Q: What is the target?

A: An H-NS family protein from Spiribacter, possibly just one domain of it. H-NS proteins organize bacterial DNA.

Q: The target sequence is MDLSNYTIEQLDQIKKDIDKEIVNRKKENAKRAQQELKKVAESYGFNLADLVGGAPVRARKKAAAQFQNPNDASQTWSGRGRKPAWVKAWESAGRSIEDLRIA

The starting binder, a 73-residue minibinder, is SEKKKLKGLKKILKKAEKIFDDMEKDLKEEKKKPDVDTEDLEELEEILDEFDNYIDALEDAIEEMEEEIESSS

Backbone model:
Amino acid sequence: MDLSNYTIEQLDQIKKDIDKEIVNRKKENAKRAQQELKKVAESYGFNLADLVGGAPVRARKKAAAQFQNPNDASQTWSGRGRKPAWVKAWESAGRSIEDLRIA
Amino acid sequence: SEKKKLKGLKKILKKAEKIFDDMEKDLKEEKKKPDVDTEDLEELEEILDEFDNYIDALEDAIEEMEEEIESSS
Repeated sequence: MDLSNYTIEQLDQIKKDIDKEIVNRKKENAKRAQQELKKVAESYGFNLADLVGGAPVRARKKAAAQFQNPNDASQTWSGRGRKPAWVKAWESAGRSIEDLRIA
Repeated sequence: SEKKKLKGLKKILKKAEKIFDDMEKDLKEEKKKPDVDTEDLEELEEILDEFDNYIDALEDAIEEMEEEIESSS
């Protein structure tokens, strides 16, 4: 590709188009990874068809919330799986996650 | 083997958590860009939320399998 034939405005637009395509590919890679993990889990007898394709899980998980962000009450964490960024930030400040426990 | 199934699901959970962490890092990097498209950020956040729900469901299933194995021993 010979870039010397483009104006500065055209080069800037090409850069924006490339960034857009990179984001789109990150989205597709994430969706494909979800589907692959689902297929492998099903081979072990695990079935979460309601989650694949964006279907919402029933609200039974909400009763499992164990921790709450004191700065934003809408942010909760069950204590299982990955730590949210706000929990990691709390620990980085030298504080215990037990201070975040709801009850 | 239910113990083999449980071991396999724990490996899948660990891989899913790594992928989620990588995506969360990518989202933070995209937010720092001056020309970021807000629609793209919203779509990435939606994909992250779906993946989070998948991880939570995996954890629930693993806990259920652990309880079944304990009660049948």

Which site are we looking at?

A: A helical stretch of the target from about Lys16 to Tyr44, the segment that follows through Lys61, and the region around its Arg80 to Arg82 loop. Every structure and binding outcome here is a computed prediction rather than a measurement.

Q: The starting binder has no reliable pose, so its residues have no contacts to cite. Are Glu24 to Val in its first helix and Glu43 to Lys in its second likely to hurt the interaction?

A: Yes, the pair is predicted to hurt it. The pose stays uncertain, so contacts cannot say why.

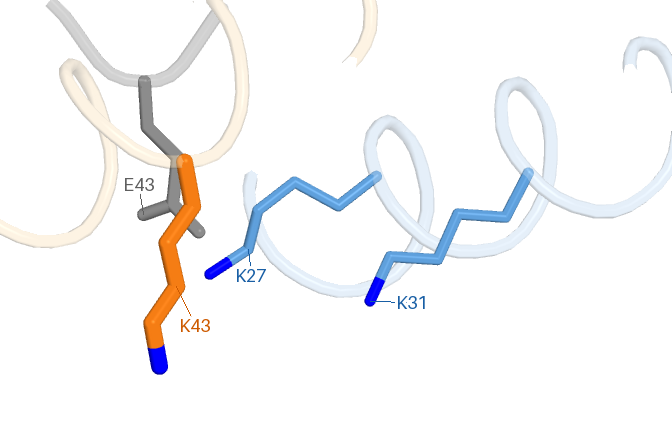
Binder Glu43 to Lys with target Lys27 and Lys31, showing the old side chain in gray, the new in orange and target residues in blue. Only one of the repeated predictions is pictured each time, with dashes for its possible hydrogen bonds; a bond that most other predictions lack is treated as absent in the text.

Q: In which direction does Ala61 to Gly, in the second helix, push binding?

A: Nowhere; predicted binding stays about level, still without a dependable pose.

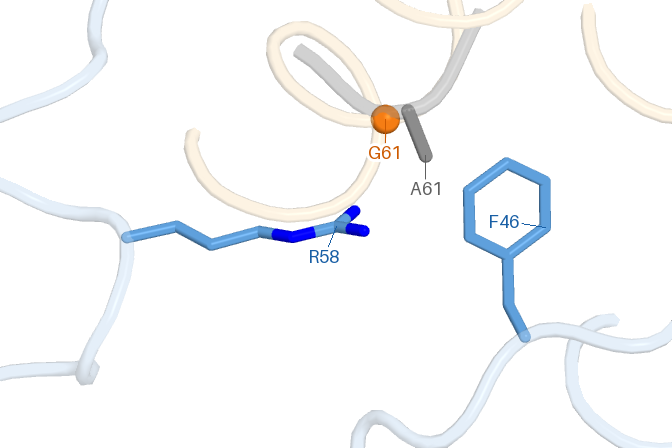
Binder Ala61 to Gly with target Phe46 and Arg58.

Q: Would Phe20 to Tyr with Tyr54 to Gln, one in each helix, bind any differently from the starting design?

A: No, essentially no differently in the prediction. The binder remains unplaced, so this says little about either position.

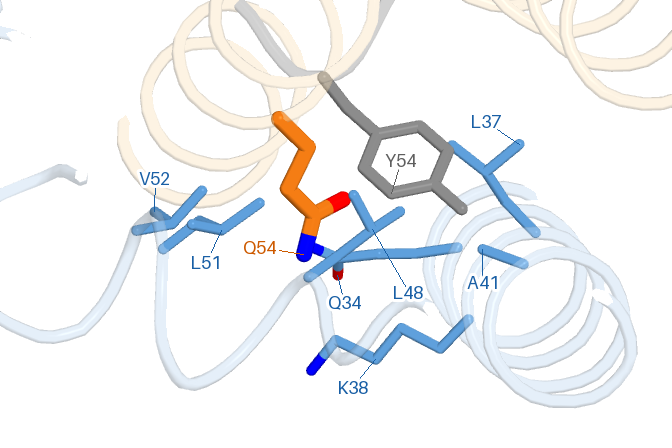
Binder Tyr54 to Gln with target residues including Gln34, Lys38 and Leu48.

Q: Any benefit from Lys4 to Tyr, near the binder's N-terminus, with Ala61 to Met?

A: No predicted benefit, and no harm. These larger, more hydrophobic side chains do not settle the pose.

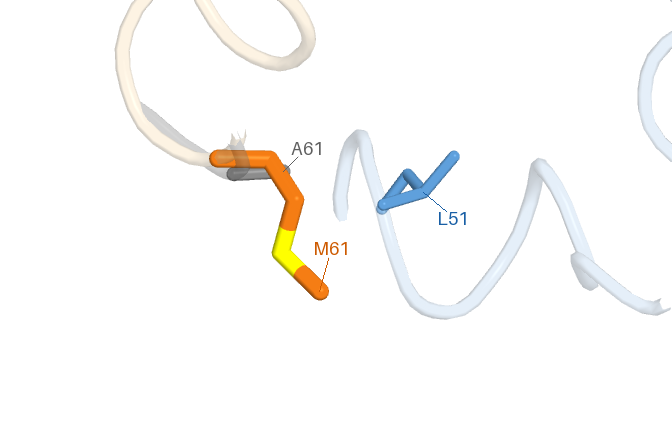
Binder Ala61 to Met with target Leu51, the old binder overlaid on the new pose.

Q: Should Lys4 to Ala with Tyr54 to Val go into an affinity-maturation round?

A: It is optional; predicted binding seems unaffected. These smaller side chains also leave the placement unresolved.

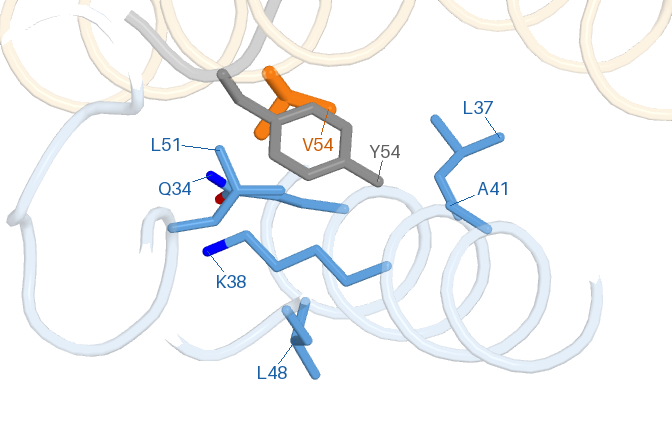
Binder Tyr54 to Val with target residues including Leu37, Lys38 and Leu48.

Q: Should Lys5 to Phe in the first helix, with Glu43 to Pro in the second, count as a gain-of-binding variant?

A: No, it is predicted to lose binding, with no trustworthy pose. Proline may disturb the helix, though both variants that replace Glu43 fare worse, so losing that acid could also matter. Neither tests it alone.

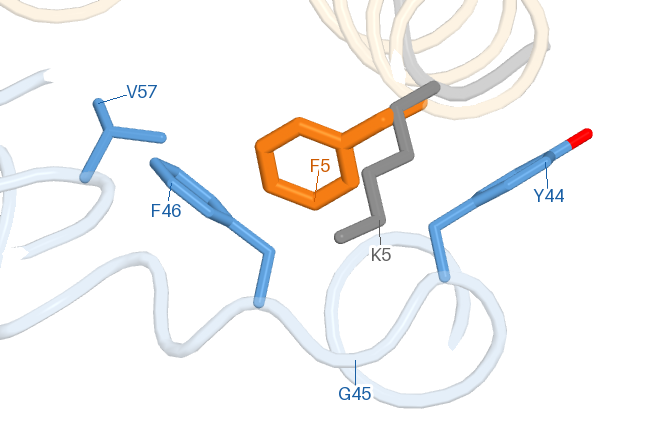
Binder Lys5 to Phe with target residues including Tyr44 and Phe46, the old binder overlaid on the new pose.

Q: Still on the starting design, are Lys5 to Arg and Asp56 to Phe, in the second helix, likely to hurt?

A: No, they are predicted to help greatly, and this becomes the best design so far. A credible pose appears, with Arg5 against target Phe46 and Phe56 grazing target Arg80. Arginine can lie flat against an aromatic ring, which may suit both pairings, but neither substitution can take the credit alone.

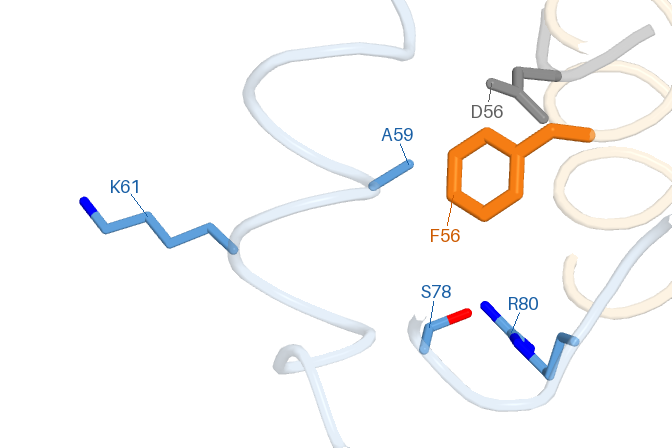
Binder Asp56 to Phe with target Ala59, Lys61, Ser78 and Arg80.

Q: Binder Asp26, in the first helix, rests against target Lys26, and Leu44, in the second, against target Lys26 and Lys27. Which way do Asp26 to Ala and Leu44 to Tyr push binding?

A: Sharply downward in the prediction, and the reliable pose is lost. Removing an acid beside a lysine may cost attraction, and tyrosine may be too bulky for leucine's place; the two effects cannot be separated.

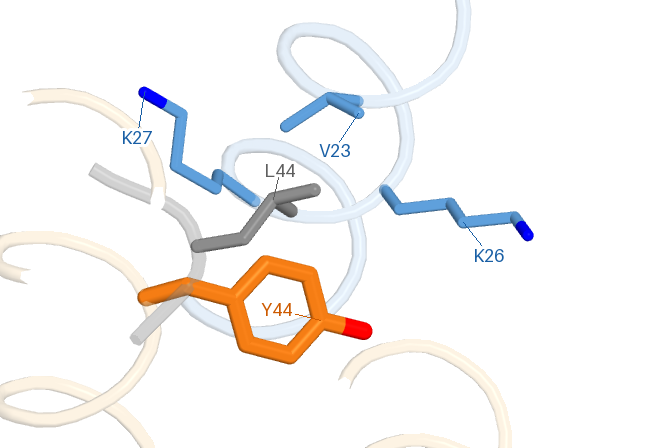
Binder Leu44 to Tyr with target Val23, Lys26 and Lys27.

Q: Gly8, in the binder's first helix, just brushes target Tyr44 and Phe46. Would Gly8 to Ser bind differently from the best design so far?

A: Yes, it is predicted to bind far more weakly, with no dependable pose. Glycine probably leaves room for those rings to approach the helix, so even a small side chain may obstruct them.

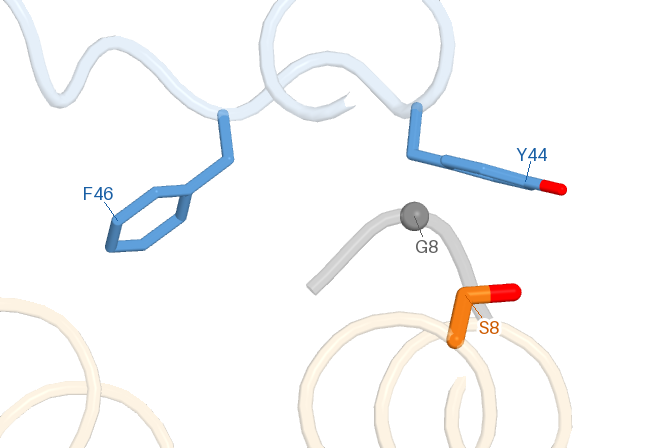
Binder Gly8 to Ser with target Tyr44 and Phe46.

Q: Binder Glu30, in the first helix, touches target Val23 and forms a salt bridge with Lys26. Asp37, in the binder's loop, pairs with target Lys20. Any benefit from Glu30 to Trp with Asp37 to Phe?

A: None; the pair is a large predicted liability. Trp30 lies against target Asp19, Ile22 and Val23, and Phe37 against Lys20, but both salt bridges are gone. Binder Asp35 gains one with target Lys16, while Ile12 leaves target Phe46. Aromatic bulk seems a poor substitute for charge pairing here.

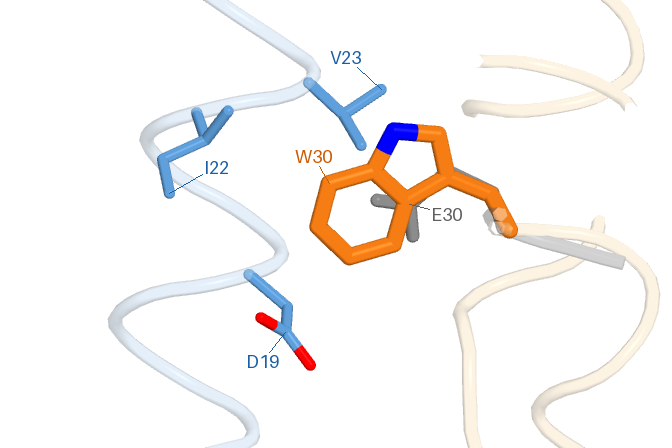
Binder Glu30 to Trp with target Asp19, Ile22 and Val23, the old binder overlaid on the new pose.

Q: Leu9, in the binder's first helix, sits against target Phe46, and Asp52, in the second, skims target Arg82. Should Leu9 to Arg with Asp52 to Leu go into maturation?

A: No; the pair is predicted to undermine binding. Arg9 still meets Phe46, but Leu52 has no steady contact. Binder Leu58 gains target Phe46 and Leu48, while Arg5 loses Phe46 and Lys11 loses target Tyr44. The aromatic patch may be unsettled, though either substitution could be responsible.

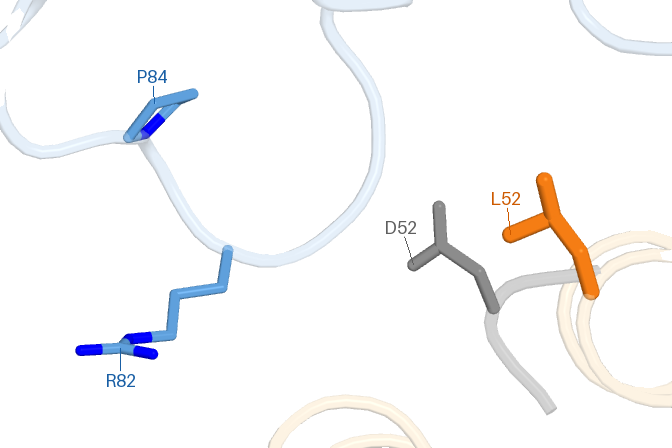
Binder Asp52 to Leu with target Arg82 and Pro84.

Q: Glu59, in the binder's second helix, hydrogen-bonds to the backbone of target Gly81. Is Glu59 to Gln a gain-of-binding variant?

A: No, it is predicted to be neutral and is not kept. Gln59 retains the hydrogen bond and nestles against Gly81, suggesting that the charge is dispensable.

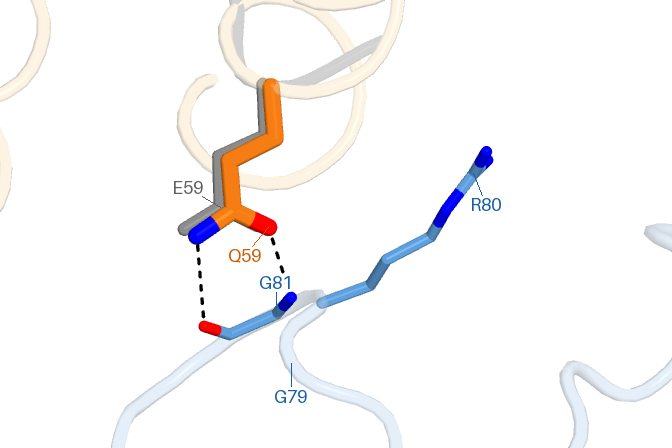
Binder Glu59 to Gln with target Gly79, Arg80 and Gly81, the old binder overlaid on the new pose.

Q: Back to binder Asp52 and its light contact with target Arg82. Is Asp52 to Glu likely to hurt?

A: Yes, the predicted harm is large. Glu52 still only grazes Arg82, so local contacts do not explain it. Elsewhere, despite some new contacts, binder Arg5 and Ile12 lose target Phe46, and Lys11 loses Tyr44. Perhaps a larger side chain here shifts the whole binder, which would also fit the leucine variant.

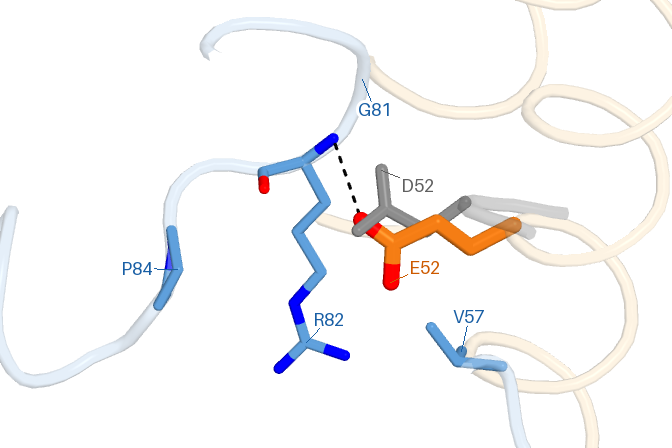
Binder Asp52 to Glu with target Val57, Gly81, Arg82 and Pro84.

Q: Lys15, in the binder's first helix, lies along target Leu37 and Val40 and forms a salt bridge with Glu36. Glu59 has its hydrogen bond to target Gly81. Which way do Lys15 to Met and Glu59 to Leu push binding?

A: Upward in the prediction, and both join the best design so far. Met15 touches the same residues without the salt bridge, and Leu59 rests against Gly81 without the hydrogen bond. Binder Phe56 gains target Arg60, while Glu24 loses a salt bridge with target Lys88. Methionine plausibly suits the hydrophobic Leu37 and Val40, but its share of the gain is unknown.

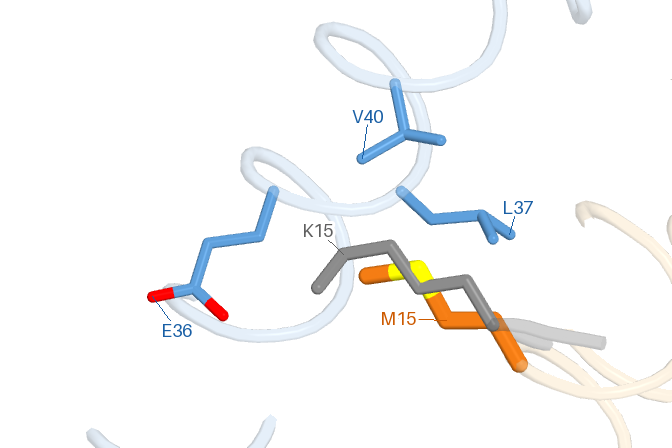
Binder Lys15 to Met with target Glu36, Leu37 and Val40.

Q: Asp40, in the binder's second helix, forms salt bridges with target Lys20 and Lys27 and touches Val23. Would Asp40 to Gly bind differently from the best design so far?

A: Yes, more weakly, by prediction. Gly40 keeps only faint contact with Val23, and binder Lys33 stops packing against target Asp19. The lost salt bridges are the likeliest cause, and glycine may also loosen the helix.

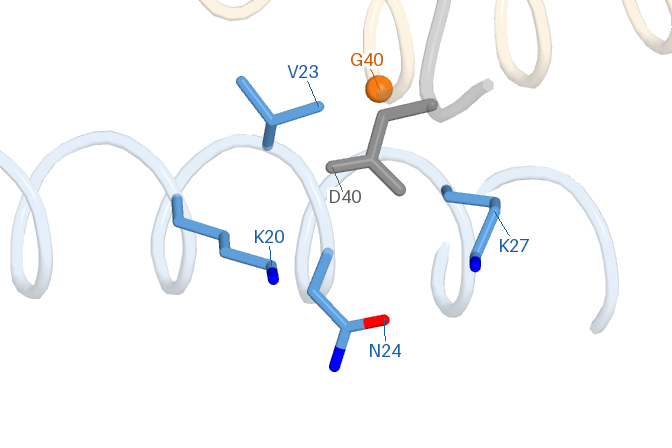
Binder Asp40 to Gly with target Lys20, Val23, Asn24 and Lys27.

Q: Phe51, also in the second helix, leans against target Gln34 and Leu37. Any benefit from Phe51 to Gln?

A: Yes, a predicted benefit, making this the best design so far. Gln51 hydrogen-bonds to Gln34, while binder Glu50 loses its bond there. Among other shifts, binder Ile19 reaches target Leu37 and Tyr54 hydrogen-bonds to target Lys38. A slimmer, polar side chain probably suits Gln34 and lets its neighbors settle.

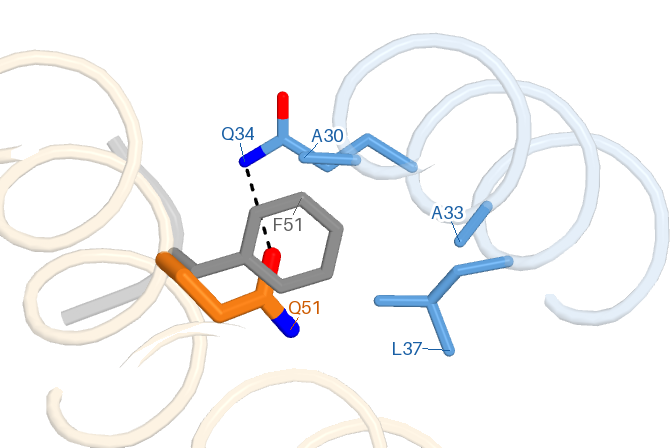
Binder Phe51 to Gln with target Ala30, Ala33, Gln34 and Leu37.

Q: Phe20, in the binder's first helix, lies against target Arg82. Should Phe20 to Ser go into maturation?

A: It is optional; predicted binding is about the same, so Phe20 stays. Ser20 only grazes Arg82. Binder Glu24 picks up contact with that arginine while Ile55 loses it, and such trades may cancel out.

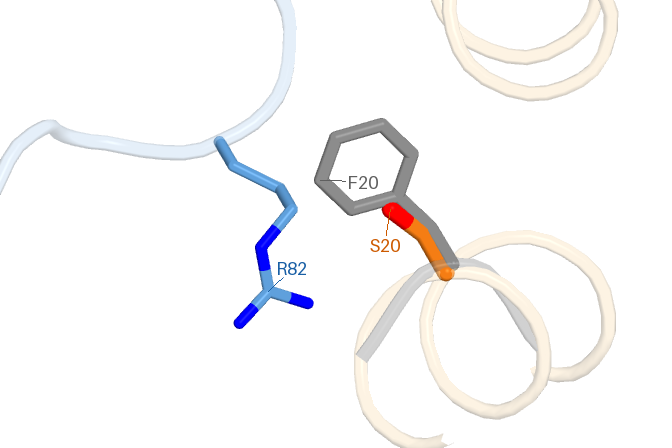
Binder Phe20 to Ser with target Arg82.

Q: Which design is best overall?

A: The one carrying Lys5 to Arg, Lys15 to Met, Phe51 to Gln, Asp56 to Phe and Glu59 to Leu. It is predicted to bind far better than the start, with a confidently modelled interface. Its sequence is SEKKRLKGLKKILKMAEKIFDDMEKDLKEEKKKPDVDTEDLEELEEILDEQDNYIFALLDAIEEMEEEIESSS

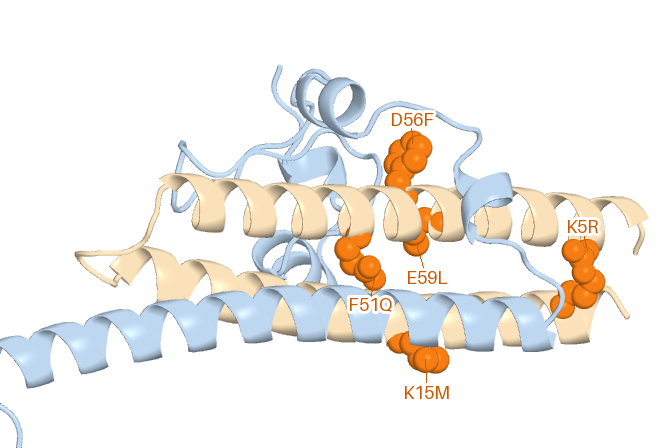
The final complex, with the target in pale blue, the binder in pale orange and side chains that differ from the start as orange spheres.

Q: So what does this target want from a binder?

A: The predictions favor nonpolar contact along target Leu37, Val40, Tyr44 and Phe46. Binder Leu9, Ile12, Met15 and Ile19 supply it, flanked by Arg5 and Lys11, with glycine at position 8 apparently leaving room. Target Lys20, Lys26 and Lys27 favor acids, supplied by binder Glu29, Glu30, Asp37, Asp40 and Glu43, with Leu44 alongside. Target Gln34 and Lys38 take hydrogen bonds from binder Gln51 and Tyr54. At the target's Arg80 to Arg82 loop, hydrophobic Phe56 and Leu59 sit near the binder acids Asp60 and Asp21, which pair with those arginines.

The predictions argue against adding a side chain at binder position 8, enlarging Asp52, returning to phenylalanine at 51, or stripping away the acids that face the target's lysines.